# Nanobody mutations at the surface of a HigB toxin

The target is a type II toxin-antitoxin system HigB family toxin from Parachlamydiaceae bacterium.

Target sequence: MRIITKRSITECWNRYPDSKPSLAIWEERMYMADCRNHEELKKIFSTADYIPNPYFKHLTLFNIKGNDYRLGVDIFFNTGHIFLKWFGKHSEYDNINFTKLSNEGFRLC

Starting nanobody, numbered sequentially along the chain: QVQLQESGGGLVQAGGSLRLSCAASGSTSGIIYTGWYRQAPGKEREFVAGIESNGKTLYADSVKGRFTISRDNDTVYLQMNSLKPEDTAVYYCAAVKRHRSRGGRISGYWGQGTQVTVSS

Every structure and binding effect described here comes from computation, not experiment.

## CDR3 and its surroundings

The first variant, S107T, changes a CDR3 serine that only grazes target Ile51. The predicted takeaway is that binding holds steady. Thr107 is just as peripheral, so its extra methyl probably has little to rest on. Elsewhere, the backbone of binder Ile106 gains a hydrogen bond to target Arg70, while that of binder Arg102 loses one to target His90. The starting design remains the incumbent, the best design so far.

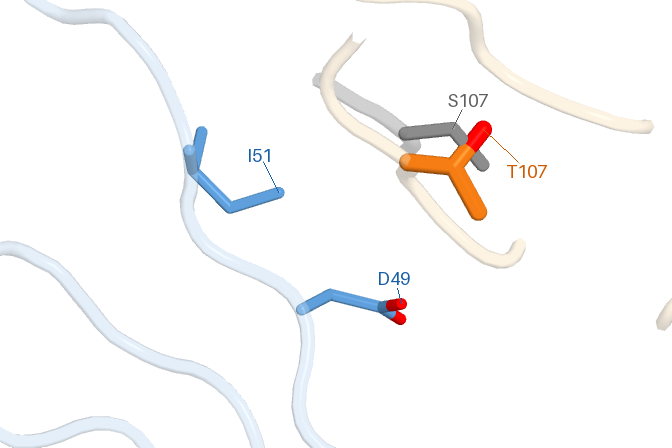
S107T is shown near target Asp49 and Ile51, with the old side chain gray, the new one orange and target residues blue. Each close-up shows one of several predicted models, with close polar atoms joined by dashes; the text follows the consensus of the predictions, so the two can differ.

G104L replaces a CDR3 glycine whose backbone hydrogen-bonds to target Asp94. The predicted outcome for engagement of the target is no change. Leu104 finds no stable partner, and the bond from binder Arg102 disappears again, suggesting that this stretch of the loop contributes little.

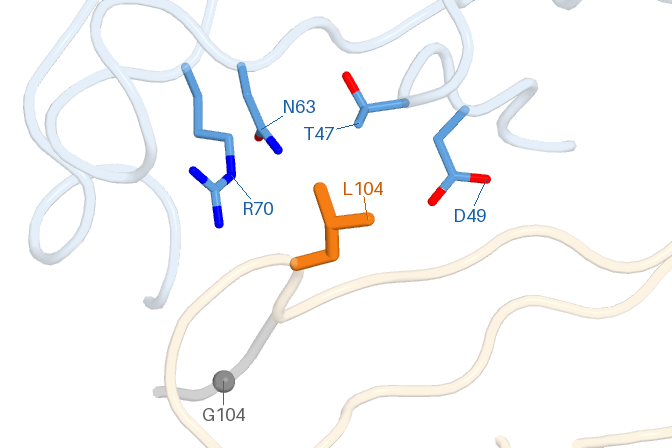
G104L is shown with target Thr47, Asp49, Asn63 and Arg70, the old binder overlaid on the new pose.

L58F+A94R alters CDR2 Leu58, which brushes target Pro54 and Tyr55, and CDR3 Ala94, which rests against target Pro52. Applied to this binder, the pair yields a much looser predicted complex. No reliable pose emerges. A long, charged arginine may not fit where alanine meets the proline ring, but the two mutations cannot be separated here.

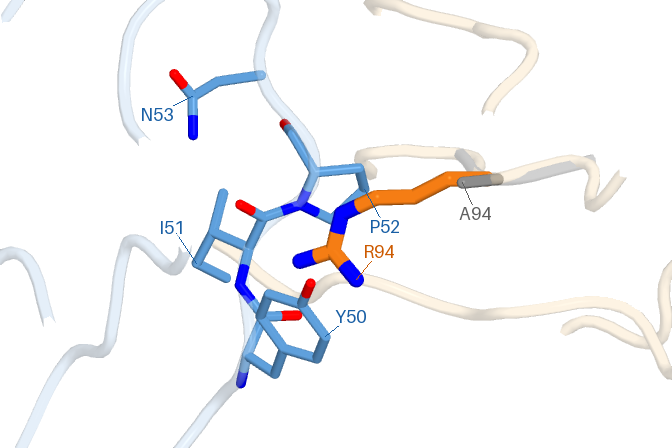
A94R is overlaid on the earlier pose beside target Tyr50, Ile51, Pro52 and Asn53.

G103N+G108L replaces two CDR3 glycines, the first lightly touching target His90 and Asp94, the second target Tyr50, Ile51 and Pro52. Following these mutations, the target is expected to be bound far worse than by the incumbent. The model cannot place the binder confidently. Crowding or lost backbone freedom could be responsible, at either position.

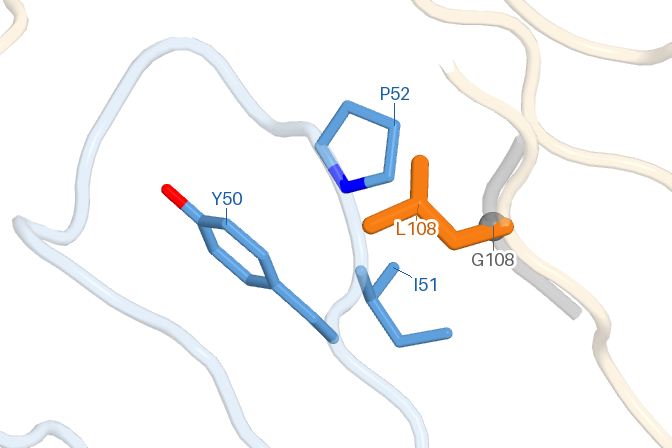
G108L is overlaid on the earlier pose beside target Tyr50, Ile51 and Pro52.

G108A puts just a methyl group on the glycine that skims target Tyr50 through Pro52. Here, predicted binding holds steady. Ala108 packs against target Pro52 and binder Leu58 against target Tyr55, while binder Arg102 loses its hydrogen bond. There seems to be room for a small side chain, though no net reward.

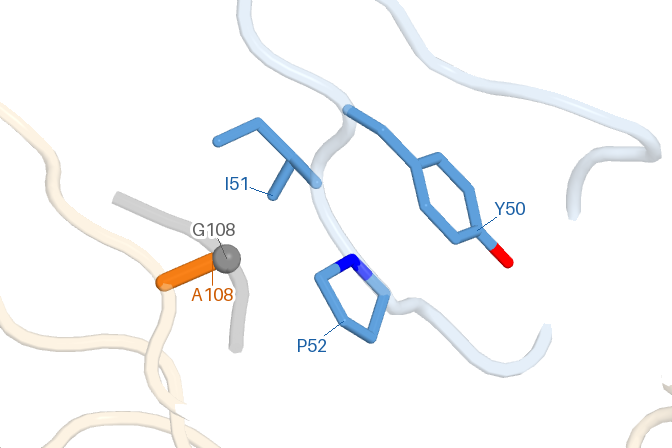
G108A is shown with target Tyr50, Ile51 and Pro52.

G103L enlarges the other glycine, at the edge of target His90 and Asp94. The computed outcome is no change in engagement. Leu103 lies against target His90, perhaps offsetting the bond that binder Arg102 loses to that residue. This tolerance of bulk casts suspicion on G108L in the earlier pair, although asparagine at 103 is untested alone.

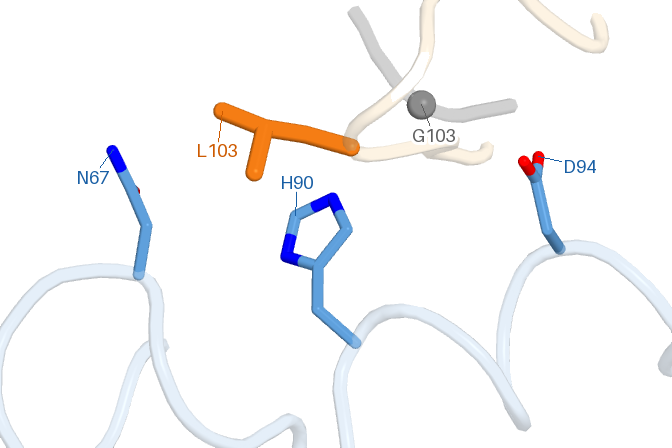
G103L is shown with target Asn67, His90 and Asp94.

S107A removes the hydroxyl from the serine bordering target Ile51. It yields a binder predicted to be equivalent to the incumbent. Ala107 only skirts target Asp49 and Ile51, so the hydroxyl appears dispensable. The starting design is still the incumbent.

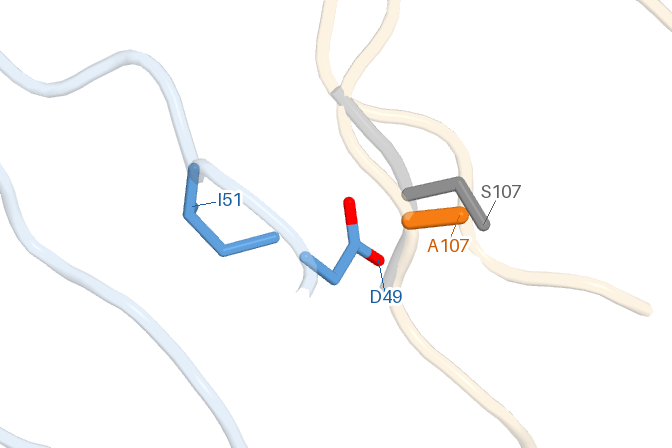
S107A is shown with target Asp49 and Ile51.

## The target's proline loop and nearby charges

L58I rebranches the CDR2 leucine that brushes target Pro54 and Tyr55. Following this mutation, the target is predicted to be bound better than by the incumbent. Ile58 packs against target Pro54, and the backbone of binder Ile106 gains a hydrogen bond to target Tyr93. Branching closer to the backbone may seat the side chain more snugly on the proline ring. This variant becomes the incumbent.

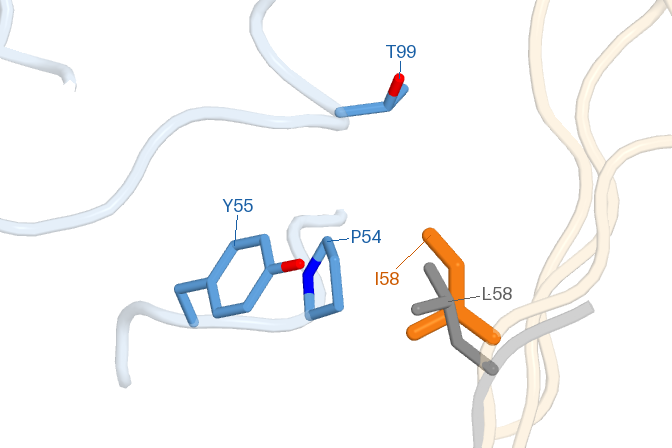
L58I is shown with target Pro54, Tyr55 and Thr99.

V96F enlarges a CDR3 valine that sits against target Ile51 and Pro52. The takeaway is that predicted binding deteriorates sharply. No trustworthy pose is found. Phenylalanine is hydrophobic like this patch, but its ring is probably too big for the space.

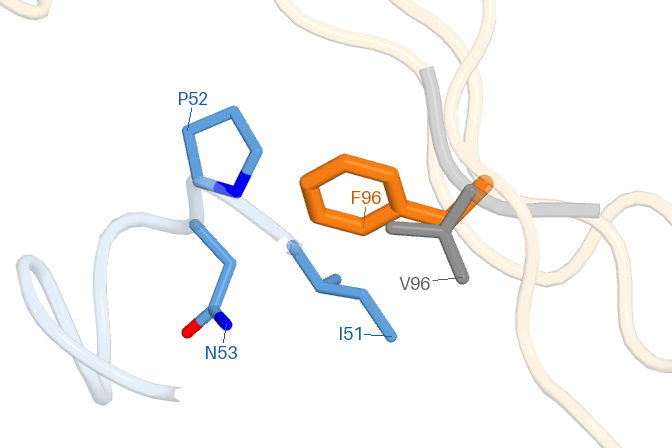
V96F is shown with target Ile51, Pro52 and Asn53.

R105T replaces a CDR3 arginine with mixed surroundings: it forms a salt bridge with target Asp49 but also presses against the like-charged target Arg70. The predicted outcome for engagement is no change. Thr105 hydrogen-bonds to and packs against target His90, and binder Tyr33 shifts from target Thr99 to Phe98. Relief from repulsion plausibly balances the lost salt bridge.

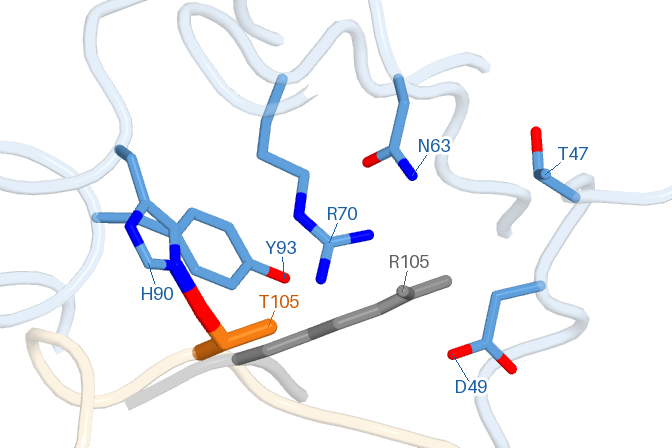
R105T is shown with target Asp49, Arg70, His90 and Tyr93.

A94E introduces an acid where the binder's alanine meets target Pro52. It yields a far looser binder in the prediction. As with the variant carrying arginine here, there is no dependable pose. Since both charges fare badly, the likely problem is size or charge burial, whatever the sign.

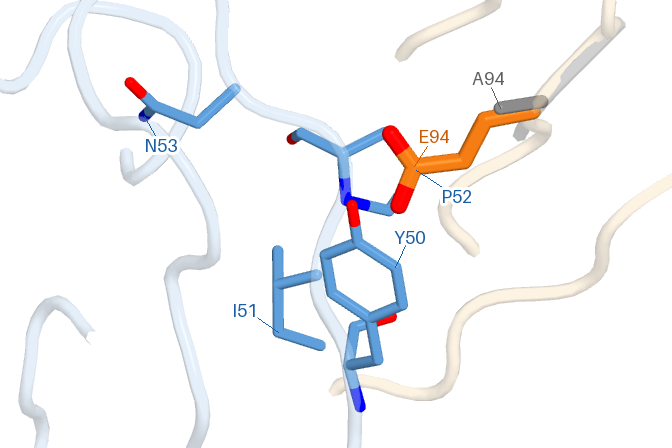
A94E is overlaid on the earlier pose beside target Tyr50, Ile51, Pro52 and Asn53.

R105E reverses the charge of the arginine lying between target Asp49 and Arg70. With it, the target is expected to be bound better than by the incumbent. Glu105 forms a salt bridge with target Arg70 and packs against target His90 and Tyr93. Binder Ile106 reaches target Leu61 but loses its bond to target Tyr93, and the backbone of binder Gly108 hydrogen-bonds to target Asp49. Threonine only removed the repulsion, whereas glutamate turns it into attraction, which probably explains the gain. R105E joins L58I in the new incumbent.

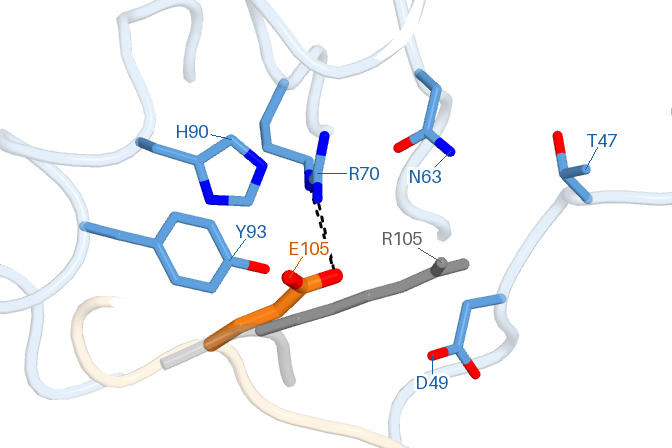
R105E is shown with target Asp49, Arg70, His90 and Tyr93.

R98Y replaces a CDR3 arginine that now forms a salt bridge with target Asp94 and a hydrogen bond to the backbone of target Ile96. In the model, binding deteriorates. Tyr98 lies against target Asp94 and Asn95 but keeps neither polar interaction. This site apparently prefers a positively charged hydrogen-bond donor to an aromatic ring.

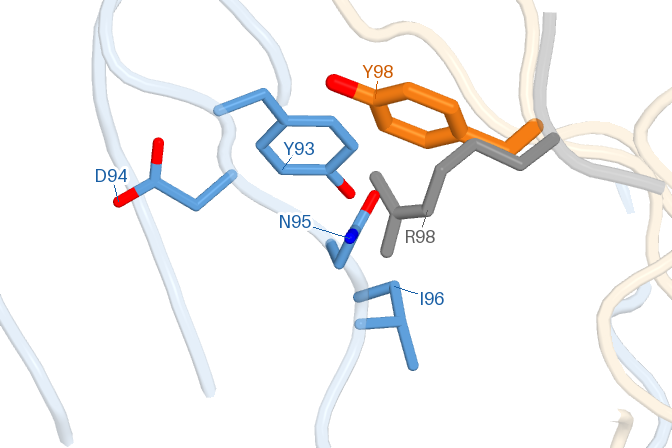
R98Y is shown with target Tyr93, Asp94, Asn95 and Ile96.

A94G strips the methyl from the binder alanine resting on target Pro52. The predicted outcome for engagement is an improvement. Gly94 hardly touches the proline, so new contacts do not explain the gain. Extra room may let the target's loop settle more comfortably, consistent with the poor showing of both larger residues. A94G is carried forward.

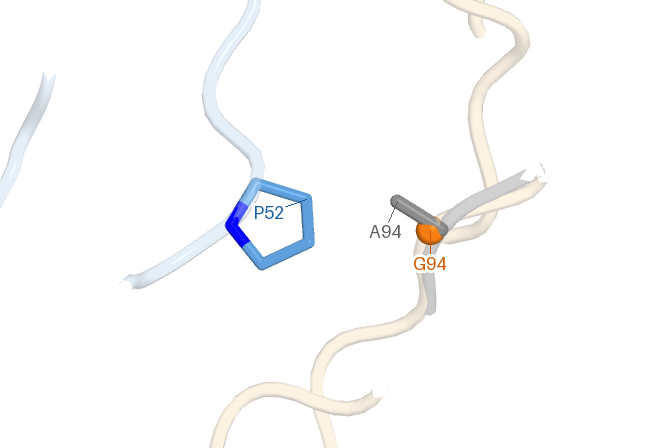
A94G is shown with target Pro52.

## Across the three CDR loops

I58H+I106L changes the CDR2 isoleucine on target Pro54 and the CDR3 isoleucine nestled among target Ile51, Leu61, Tyr93 and Phe98. The pair yields a binder computed to match the incumbent. His58 covers both Pro54 and Tyr55 of the target, while Leu106 loses target Leu61 but gains a backbone hydrogen bond to target Tyr93. Binder Glu52 also bonds to target Tyr55, and binder Glu44 trades target Asn78 for a salt bridge with Lys57. Gains and losses may cancel, and neither mutation is kept.

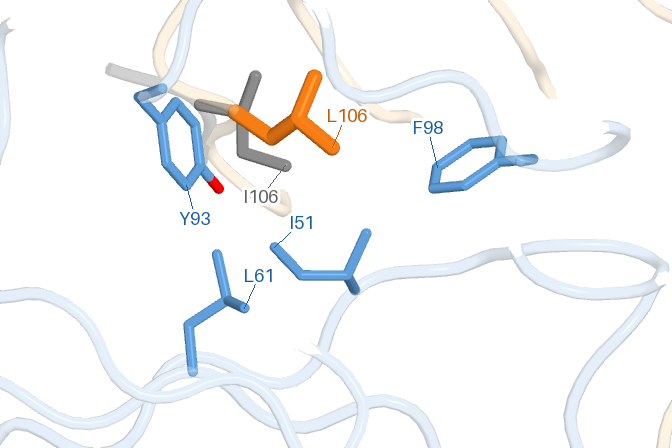
I106L is shown with target Ile51, Leu61, Tyr93 and Phe98.

Y33I+I106M alters that same CDR3 isoleucine in its hydrophobic cluster, along with CDR1 Tyr33, which covers target Pro52 and Pro54. Following these mutations, the target is predicted to be bound far worse. Ile33 leaves both prolines for target Thr99. Met106 forms a backbone hydrogen bond to target Tyr93 but packs only against target Phe98. Two nonpolar patches are weakened at once, and either could account for the drop.

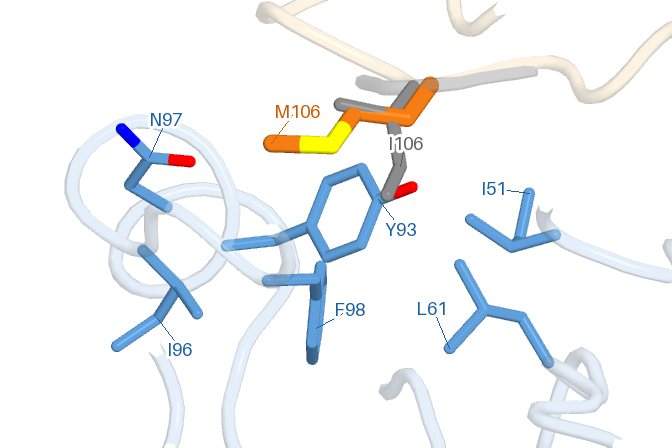
I106M is shown with target Ile51, Leu61, Tyr93 and Phe98.

S107T returns on the current incumbent, where the serine grazes target Asp49 and Ile51. The takeaway is again that predicted binding holds steady. Thr107 stays marginal, while binder Tyr33 gains packing with target Phe98 and binder Ile106 loses it with target Tyr93, apparently an even trade.

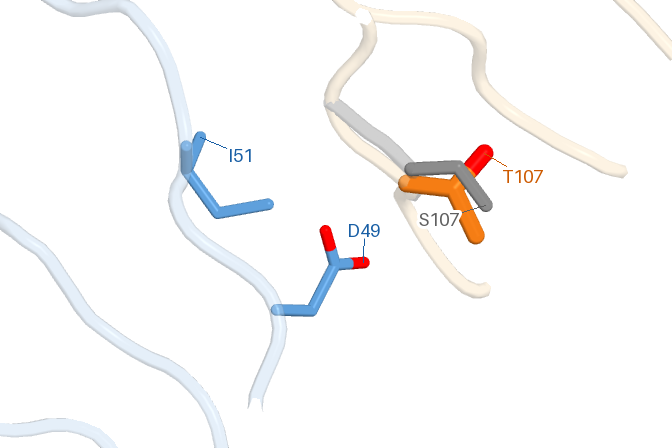
S107T is shown with target Asp49 and Ile51.

S107N offers a longer polar group in place of that serine beside target Asp49 and Ile51. The modelled outcome is no change in engagement. Asn107 does hydrogen-bond to target Asp49, but a bond at the fringe may be worth little more than the bonds to water it replaces. The incumbent stays.

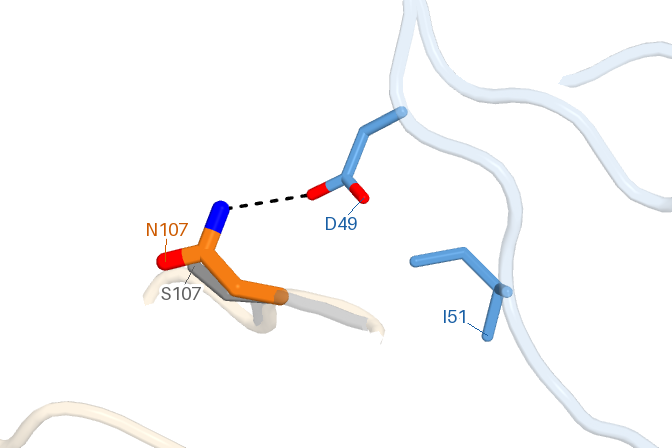
S107N is shown with target Asp49 and Ile51.

I58H+V96A changes the CDR2 isoleucine on target Pro54 and shrinks the CDR3 valine on target Ile51 and Pro52. The pair yields a tighter predicted binder. His58 again spans target Pro54 and Tyr55, while Ala96 retains only faint contact. In the binder's framework, Gln39 hydrogen-bonds to target Glu39, the Lys43 backbone bonds to target Asn37, and Glu44 moves from target Asn78 to the target's own His58. Binder Phe47 and Glu105 lose packing with target Pro54 and Arg70, respectively. A smaller residue at 96 may let the binder reseat, which fits the result with phenylalanine, but neither mutation is tested alone. Both are kept.

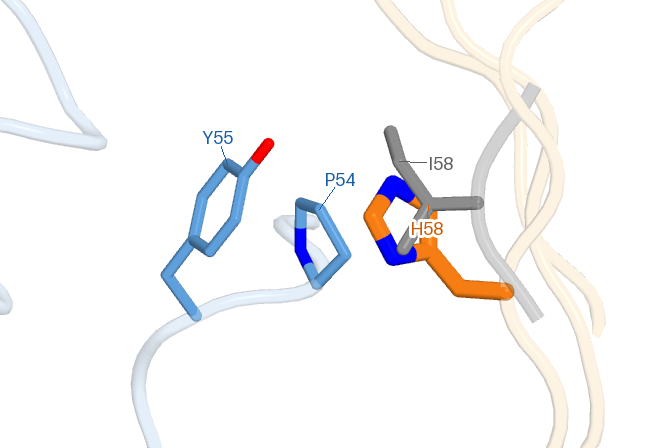
I58H is shown with target Pro54 and Tyr55.

## The whole interface

That variant is the best overall, differing from the start by L58H+A94G+V96A+R105E. Its modelled interface is confident, and its predicted binding is far better than the starting design's.

Final sequence: QVQLQESGGGLVQAGGSLRLSCAASGSTSGIIYTGWYRQAPGKEREFVAGIESNGKTHYADSVKGRFTISRDNDTVYLQMNSLKPEDTAVYYCGAAKRHRSRGGEISGYWGQGTQVTVSS

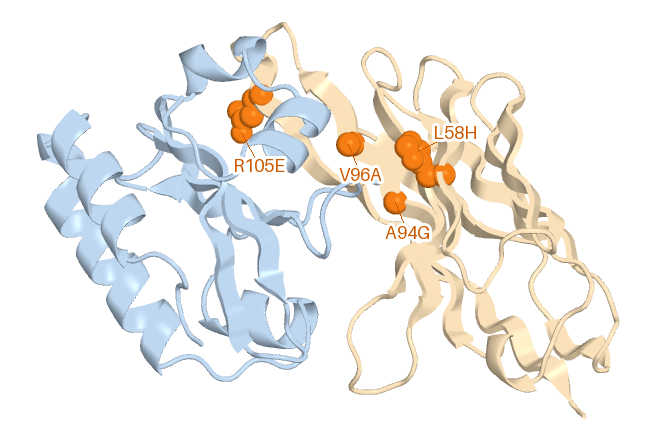
The final complex is shown with the target pale blue, the binder pale orange and side chains that differ from the start as orange spheres.

The predictions favor a binder that surrounds the target's Tyr50 to Tyr55 stretch with rings while leaving it room. Binder Tyr33, Tyr37 and Trp110 pack around target Pro52, and isoleucine or histidine at binder position 58 covers target Pro54. Binder positions 94 and 96 do best when small, with the clearest evidence for glycine at 94.

In CDR3, the models favor an acid at 105 facing target Arg70, arginine at 98 donating hydrogen bonds to the target's backbone, and a branched hydrophobic residue at 106 against target Ile51 and Phe98. Framework Gln39 and Arg45 add polar contacts with target Glu39. Binder positions 103, 104 and 107 gain nothing from the substitutions tried.

The predictions argue against long, charged residues at binder position 94, an aromatic ring at 96, and trading Arg98 for tyrosine. Less certainly, because the evidence comes from paired mutations, they also discourage bulk at 108 and giving up Tyr33 or putting methionine at 106.